Q: The target is a STAS domain-containing protein from Rhodanobacteraceae: MAGKRKTAPDGAHDHAAAAEVDTGRSEDALVVLPADCRMAAQAALKEELLGALKAGAIVLDGARVERTDTAALQMLVVFRRELDKCGGTLSWRGTSDALNEAAGVLGLVQILELPAIEPA

The starting binder is a nanobody, numbered sequentially along its chain: QVQLVETGGGLVQPGGSLRLSCTASGFTFSNFPMNWVRQAPGKGLEWLSGILSFSGTTYYADSVKGRFTISRDNAKNTLYLQMNSLQPDDTAVYFCARESYRSPDPLGGYWGQGTQVTVSS

Predicted complex (target, then binder):
């Protein structure tokens, strides 16, 4: 059920906002973390992150995360480090309580640059 | 300029099938999750399905799970929706949607003009 939404806000497809963000080749890659990031989902998550490294500028969306584990968070840390080596950028579009709690327990909030309580 | 063009709609009988296509241009298609949404006459927008950028992981609304299949071809900049077992309540304008950077709502991005699907005897 990850990523599912039944309604959309009115005016969500405003074309003026679209014109401001699109430059084609330099578009940030958007990586959406699945609701369940535990071991069974990790091959897909790794593939998402590896594909996104080529873009060099990454927006992560963790708002849908309901379940995660240490391995998934460590994969994000490795991804952060690889992106830094390439001079890339990372920002968050949103996070979930589950993601924030797991990162907090593992001491990873700062290294992942998670937004505190205000999603992007 | 971001453009999304939906095609493949039409009139079908109940129980029939259609395959919708969405051709993307003006952005790096492979960098974005993509979604299908629809709007029935006089109703709000309904999210149907999504697919991730690189892994191809798919998600479905309960109302279409088992009947609709989302897929993408990043090399052709094309998103697909295979719709089977269509019923009159599936009558709507169907939109291909790209998520935006600024909203965690999968419906908060860019949409095409839509393609009409009409299911009627």

A: Every structure and binding effect here is computed rather than measured.

Q: The starting binder has no reliable pose, so no contacts can be assigned. Does a mutant with F54H in CDR2 and Y101L in CDR3 bind better?

A: Yes, it is predicted to bind far better and becomes the current lead. H54 rests against target E47, E48 and G51, its backbone hydrogen-bonding to E48, while L101 meets target D28 and V59. Leucine plausibly suits the hydrophobic valine, though this pair cannot separate the credit.

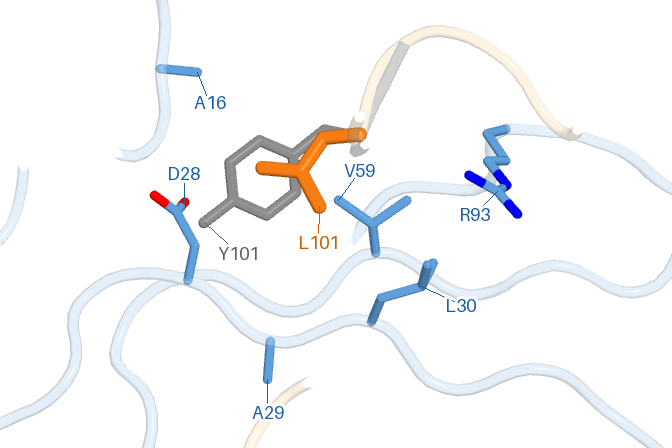
Y101L overlaid near target D28 and V59, with the old side chain gray, the new orange and target residues blue. Only one of the repeated predictions is pictured each time, with dashes for its possible hydrogen bonds; the text follows the consensus of the predictions, so the two can differ.

Q: In CDR3, L101 touches target D28 and V59, while R102 has no lasting contact. L101D with R102N: keep or toss?

A: Toss; predicted binding worsens sharply, and no dependable pose remains. Aspartate may be repelled by target D28 and is a poor partner for valine.

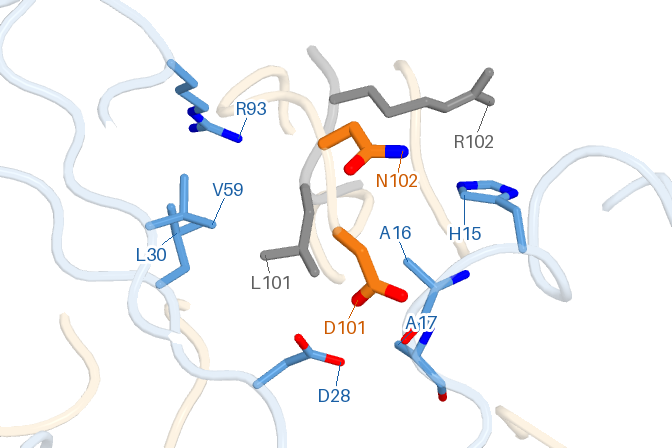
L101D and R102N overlaid on the earlier pose near target D28, V59 and R93.

Q: P33 in CDR1 lies against target L30, and P104 in CDR3 against target R93. Should P33M with P104Q be avoided?

A: Yes, modelled binding drops steeply, leaving the binder's placement uncertain. Losing two rigid prolines may let the loops lose their shape.

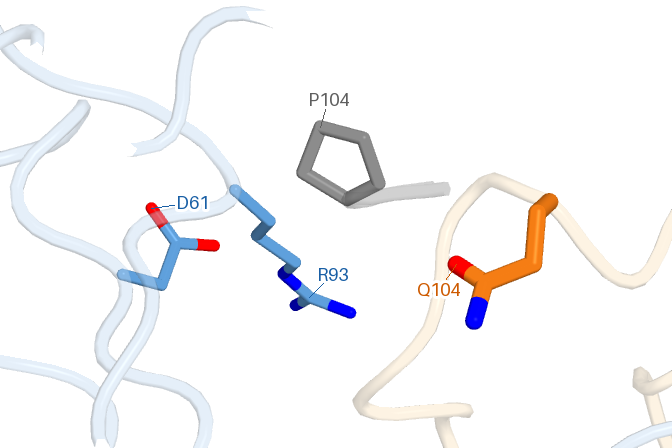
P104Q overlaid on the earlier pose near target D61 and R93.

Q: The backbone of S53 in CDR2 hydrogen-bonds to target E48, and L101 meets target D28 and V59. Could S53Y with L101Q boost affinity?

A: No, it is expected to reduce binding greatly, and no clear pose emerges. Tyrosine might crowd CDR2, or polar glutamine might suit target V59 poorly.

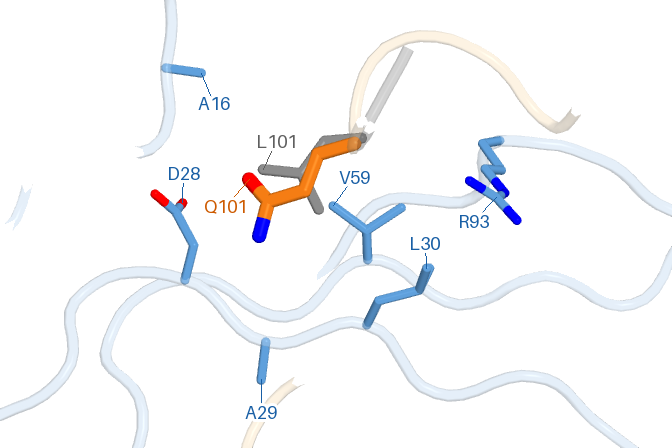
L101Q overlaid on the earlier pose near target D28 and V59.

Q: P33 touches target L30, and H54 touches target E47, E48 and G51. What does P33R with H54L do to binding?

A: It severely weakens predicted binding, with no trustworthy pose. A long, charged arginine beside the target's hydrophobic L30 is one possible cause.

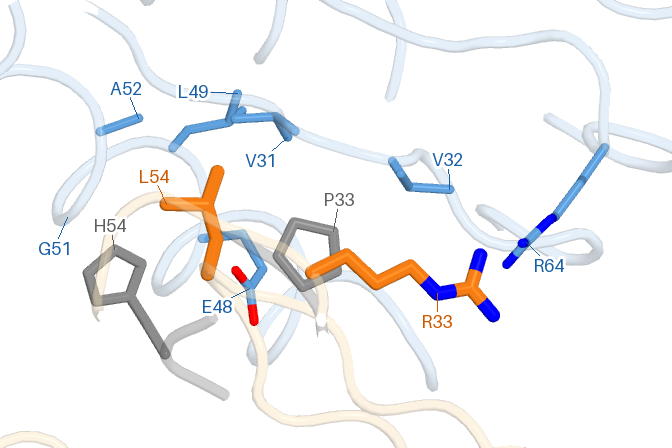
P33R and H54L overlaid on the earlier pose near target V32, E48 and G51.

Q: N31 in CDR1 touches target A29 and hydrogen-bonds to the backbones of target D28 and L30. H54 sits on target E47, E48 and G51. Would you expect N31H with H54F to loosen the hold?

A: No, the computed hold is about the same, so the current lead stays. In a shifted pose, H31 keeps both hydrogen bonds and spreads over target E27, D28, A29 and A55. F54 keeps the backbone bond to target E48. Preserving these bonds may explain the tolerance.

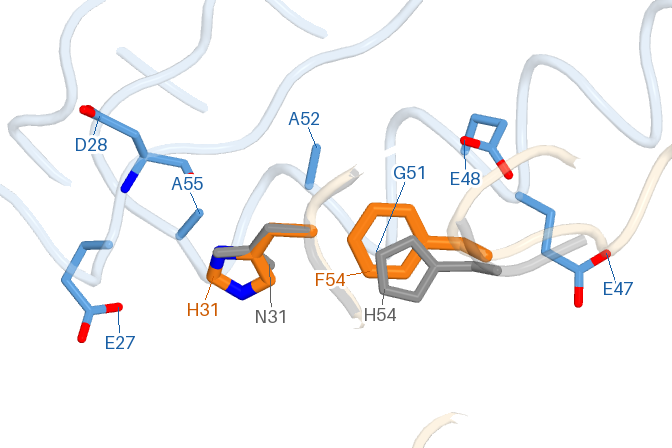
N31H and H54F overlaid on the new pose near target E27, D28, E48 and G51.

Q: F32 in CDR1 touches target D28 and L30. E99 in CDR3 forms salt bridges with target R64 and R93, though it lies near the target's like-charged D61. Is the F32K, E99W mutant a better binder?

A: No, it is predicted to be far poorer and cannot be placed reliably. Tryptophan cannot form those salt bridges, and lysine probably covers target L30 less well.

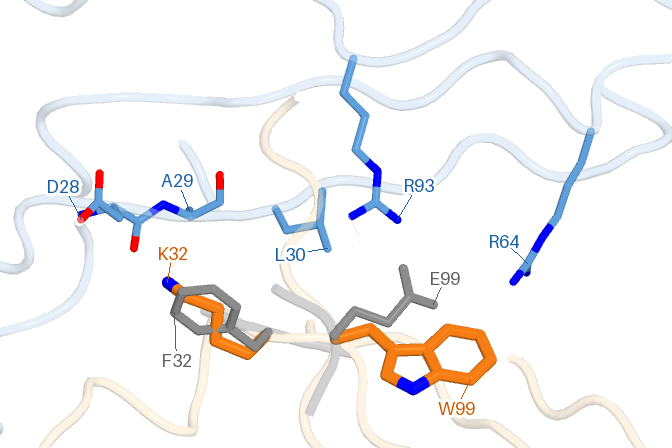
F32K and E99W overlaid on the earlier pose near target L30, R64 and R93.

Q: F32 rests on target D28 and L30, and P104 on target R93. F32Y with P104S: keep or toss?

A: Either; modelled binding is about level, and the current lead stands. The pose shifts, with Y32 still on target L30 and S104 hydrogen-bonding to target D61 and, through its backbone, R64. The retained ring and new polar bonds may offset lost packing.

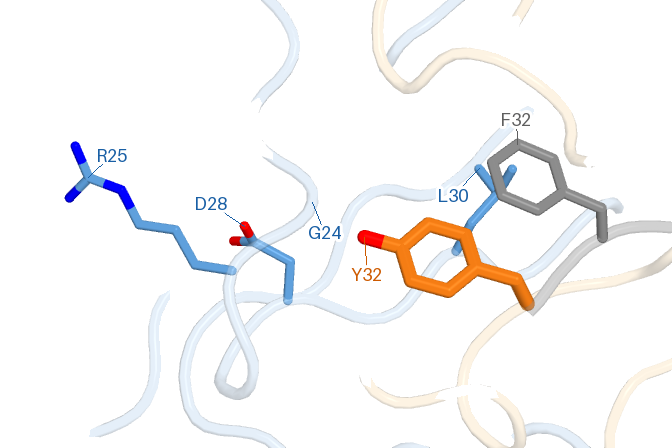
F32Y near target D28 and L30.

Q: H54 contacts target E47, E48 and G51, while E99 pairs with target R64 and R93. Should H54Y with E99W be avoided?

A: Yes, predicted binding falls heavily, without a credible pose. Both E99W mutants fare badly, which suggests the lost charge matters, although neither isolates it.

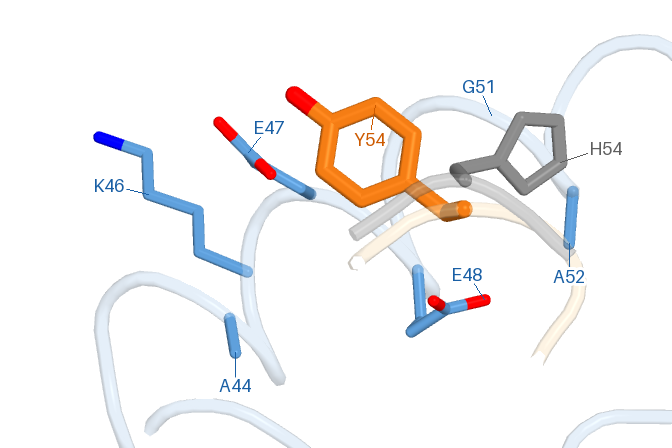
H54Y overlaid on the earlier pose near target E47, E48 and G51.

Q: E99 bridges those same target arginines, and R102 has no stable partner. Could E99Y with R102T raise affinity?

A: No, computed binding is much weaker and the pose is unresolved. Removing the acid beside two arginines is again a plausible cause, but R102T may contribute.

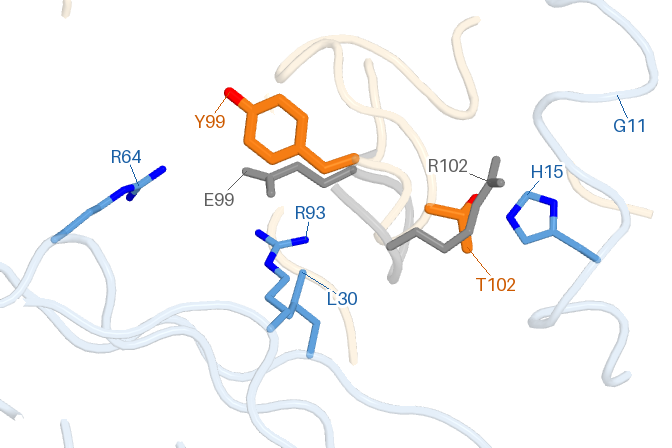
E99Y and R102T overlaid on the earlier pose near target R64 and R93.

Q: L52 in CDR2 leans on target E48, while Y110 in CDR3 makes no consistent contact. What does L52I with Y110A do?

A: It greatly weakens predicted binding. The pose shifts, yet I52 still touches target E48 and A110 has no steady partner, so these contacts do not explain the loss.

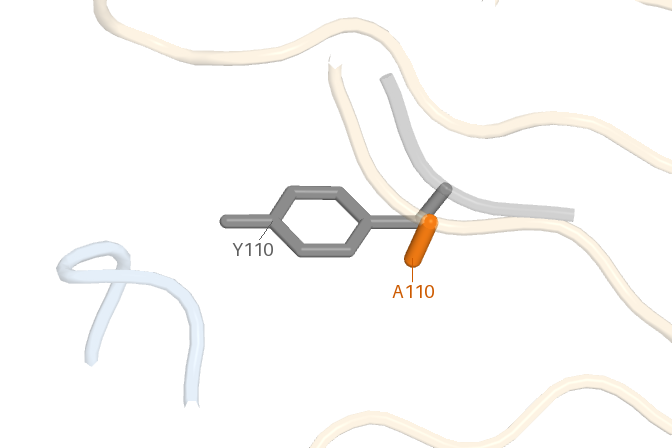
Y110A overlaid on the new pose, with no target residue close enough to draw.

Q: N31 touches target A29 and bonds to the backbones of target D28 and L30. H54 meets target E47, E48 and G51. Would N31F with H54F loosen the hold?

A: No, it tightens the modelled hold, and this mutant becomes the current lead. As the pose shifts, F31 loses the bond to target D28 but covers target E27, D28, A29, K54 and A55, keeping the backbone bond to L30. F54 rests on target E48 and G51, and binder T28 gains a hydrogen bond to target E27. The neutral N31H, H54F mutant differs only at position 31, which points to F31, perhaps because its more hydrophobic ring packs better.

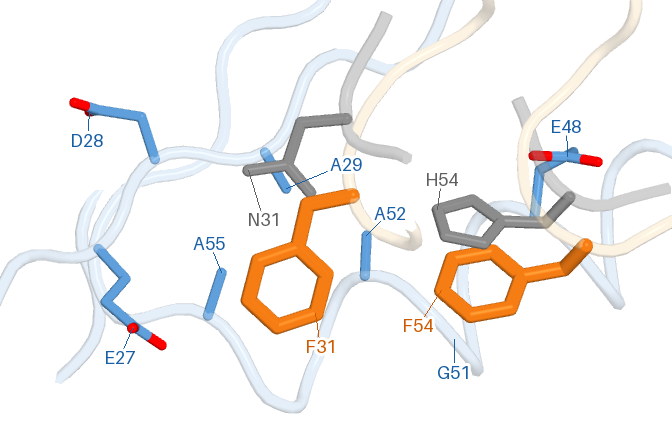
N31F and H54F near target E27, A29, E48, G51 and A55.

Q: L101 still touches target D28 and V59, while L107 in CDR3 has no regular partner. Does L101D with L107Y make a better binder?

A: No, a much poorer one is predicted. D101 loses steady contact, Y107 reaches target R5, and the shifted pose takes F31 off target E27, D28 and K54. Repulsion between D101 and target D28 may contribute.

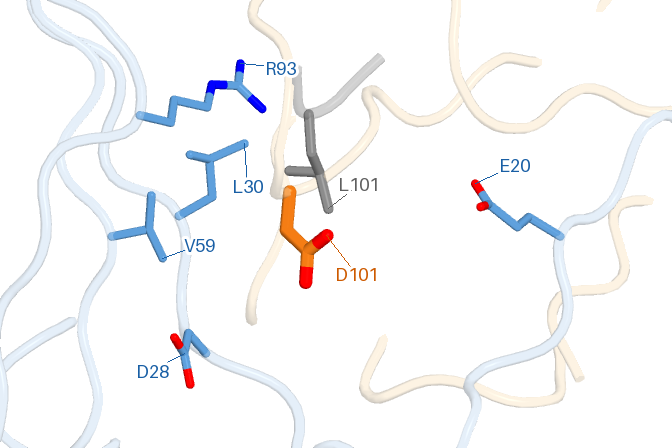
L101D near target E20, D28 and V59.

Q: L101Y alone restores the starting tyrosine where leucine meets target D28 and V59. Keep or toss?

A: Toss; computed binding worsens. Y101 touches both residues and adds a hydrogen bond to the D28 backbone, but the pose shifts: F31 loses target K54 and F32 loses target D28, despite gains elsewhere. The smaller leucine seems to seat CDR1 better.

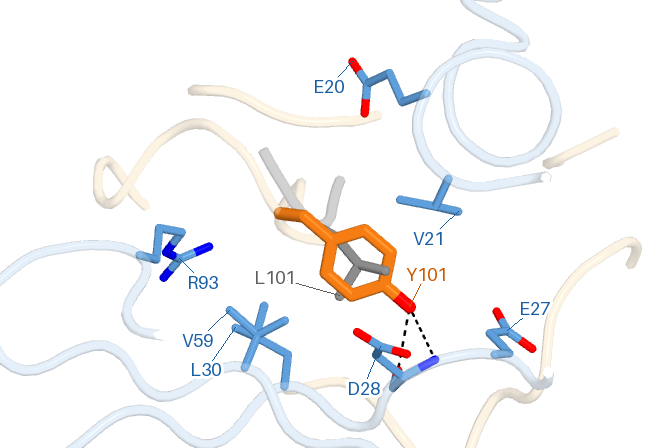
L101Y near target D28 and V59.

Q: L107 has no lasting contact with the target. Should L107D be avoided?

A: Yes, predicted binding drops sharply. The binder adopts a different pose, with D107 only grazing target R5, K6 and T7. Leucine may support the shape of CDR3 in a way that a charged residue cannot.

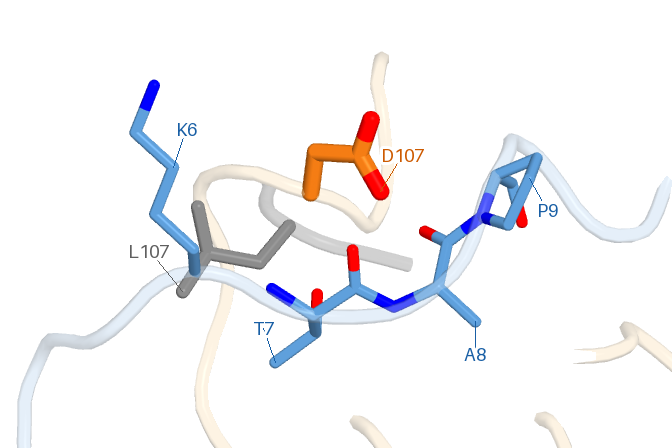
L107D near target K6 and T7.

Q: G108 in CDR3 also lacks a steady contact. Could G108Q boost affinity?

A: Yes, it is expected to improve binding, and it joins the current lead. The pose shifts, but Q108 gains no stable contact to explain the benefit. Replacing flexible glycine might steady the loop.

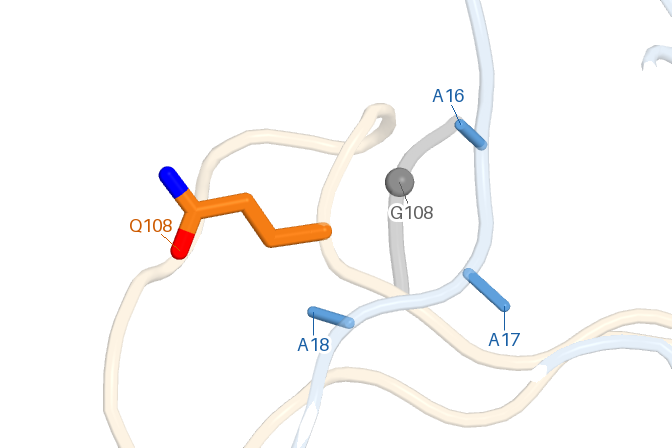
G108Q overlaid on the new pose near target A16, A17 and A18.

Q: F54 lies on target E48 and G51, and G109 in CDR3 just brushes target R5. Would F54N with G109K loosen the hold?

A: Yes, the predicted hold loosens. N54 keeps the backbone bond to target E48 but loses the ring's packing, and K109 finds no steady partner. In the shifted pose, F31 and F32 leave target D28. The missing ring may matter, though G109K could share the blame.

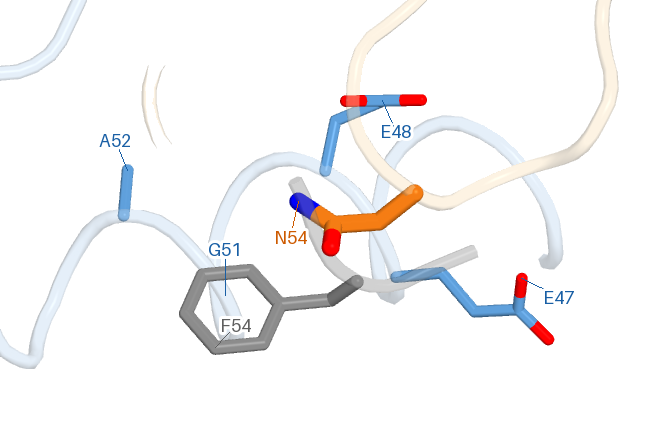
F54N near target E48 and G51.

Q: Which design is best overall?

A: The one carrying N31F, Y101L and G108Q, with position 54 back at phenylalanine, is predicted to bind far better than the start: QVQLVETGGGLVQPGGSLRLSCTASGFTFSFFPMNWVRQAPGKGLEWLSGILSFSGTTYYADSVKGRFTISRDNAKNTLYLQMNSLQPDDTAVYFCARESLRSPDPLQGYWGQGTQVTVSS

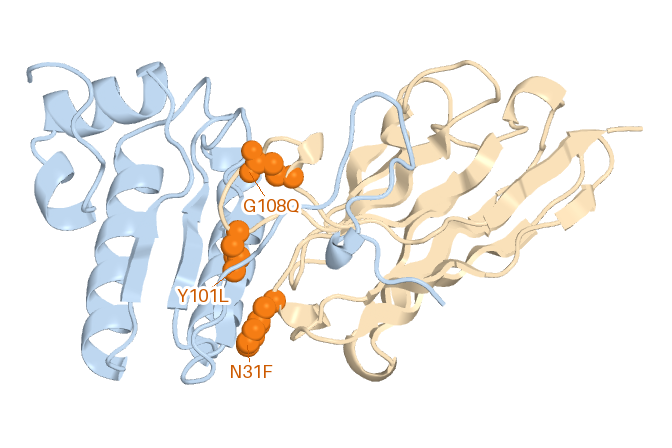
The final complex, with the target pale blue, the binder pale orange and side chains that differ from the start as orange spheres.

Q: What does this target want from a binder?

A: In CDR1, the predictions favor phenylalanine at 31 against target E27 to A29, K54 and A55, with an aromatic ring at 32 and proline at 33 over target L30. In CDR2, they favor backbone hydrogen bonds from positions 53 to 55 to target E48, and a ring such as phenylalanine at 54. In CDR3, they favor leucine at 101 against target V59, glutamine over glycine at 108, and complementary charges: R98 with target E20, and E99 with target R64 and R93.

They disfavor tyrosine at 101 and aspartate at 107. Less certainly, because the replacements come in pairs, they disfavor aspartate or glutamine at 101, aromatics at 99 and long side chains at 33.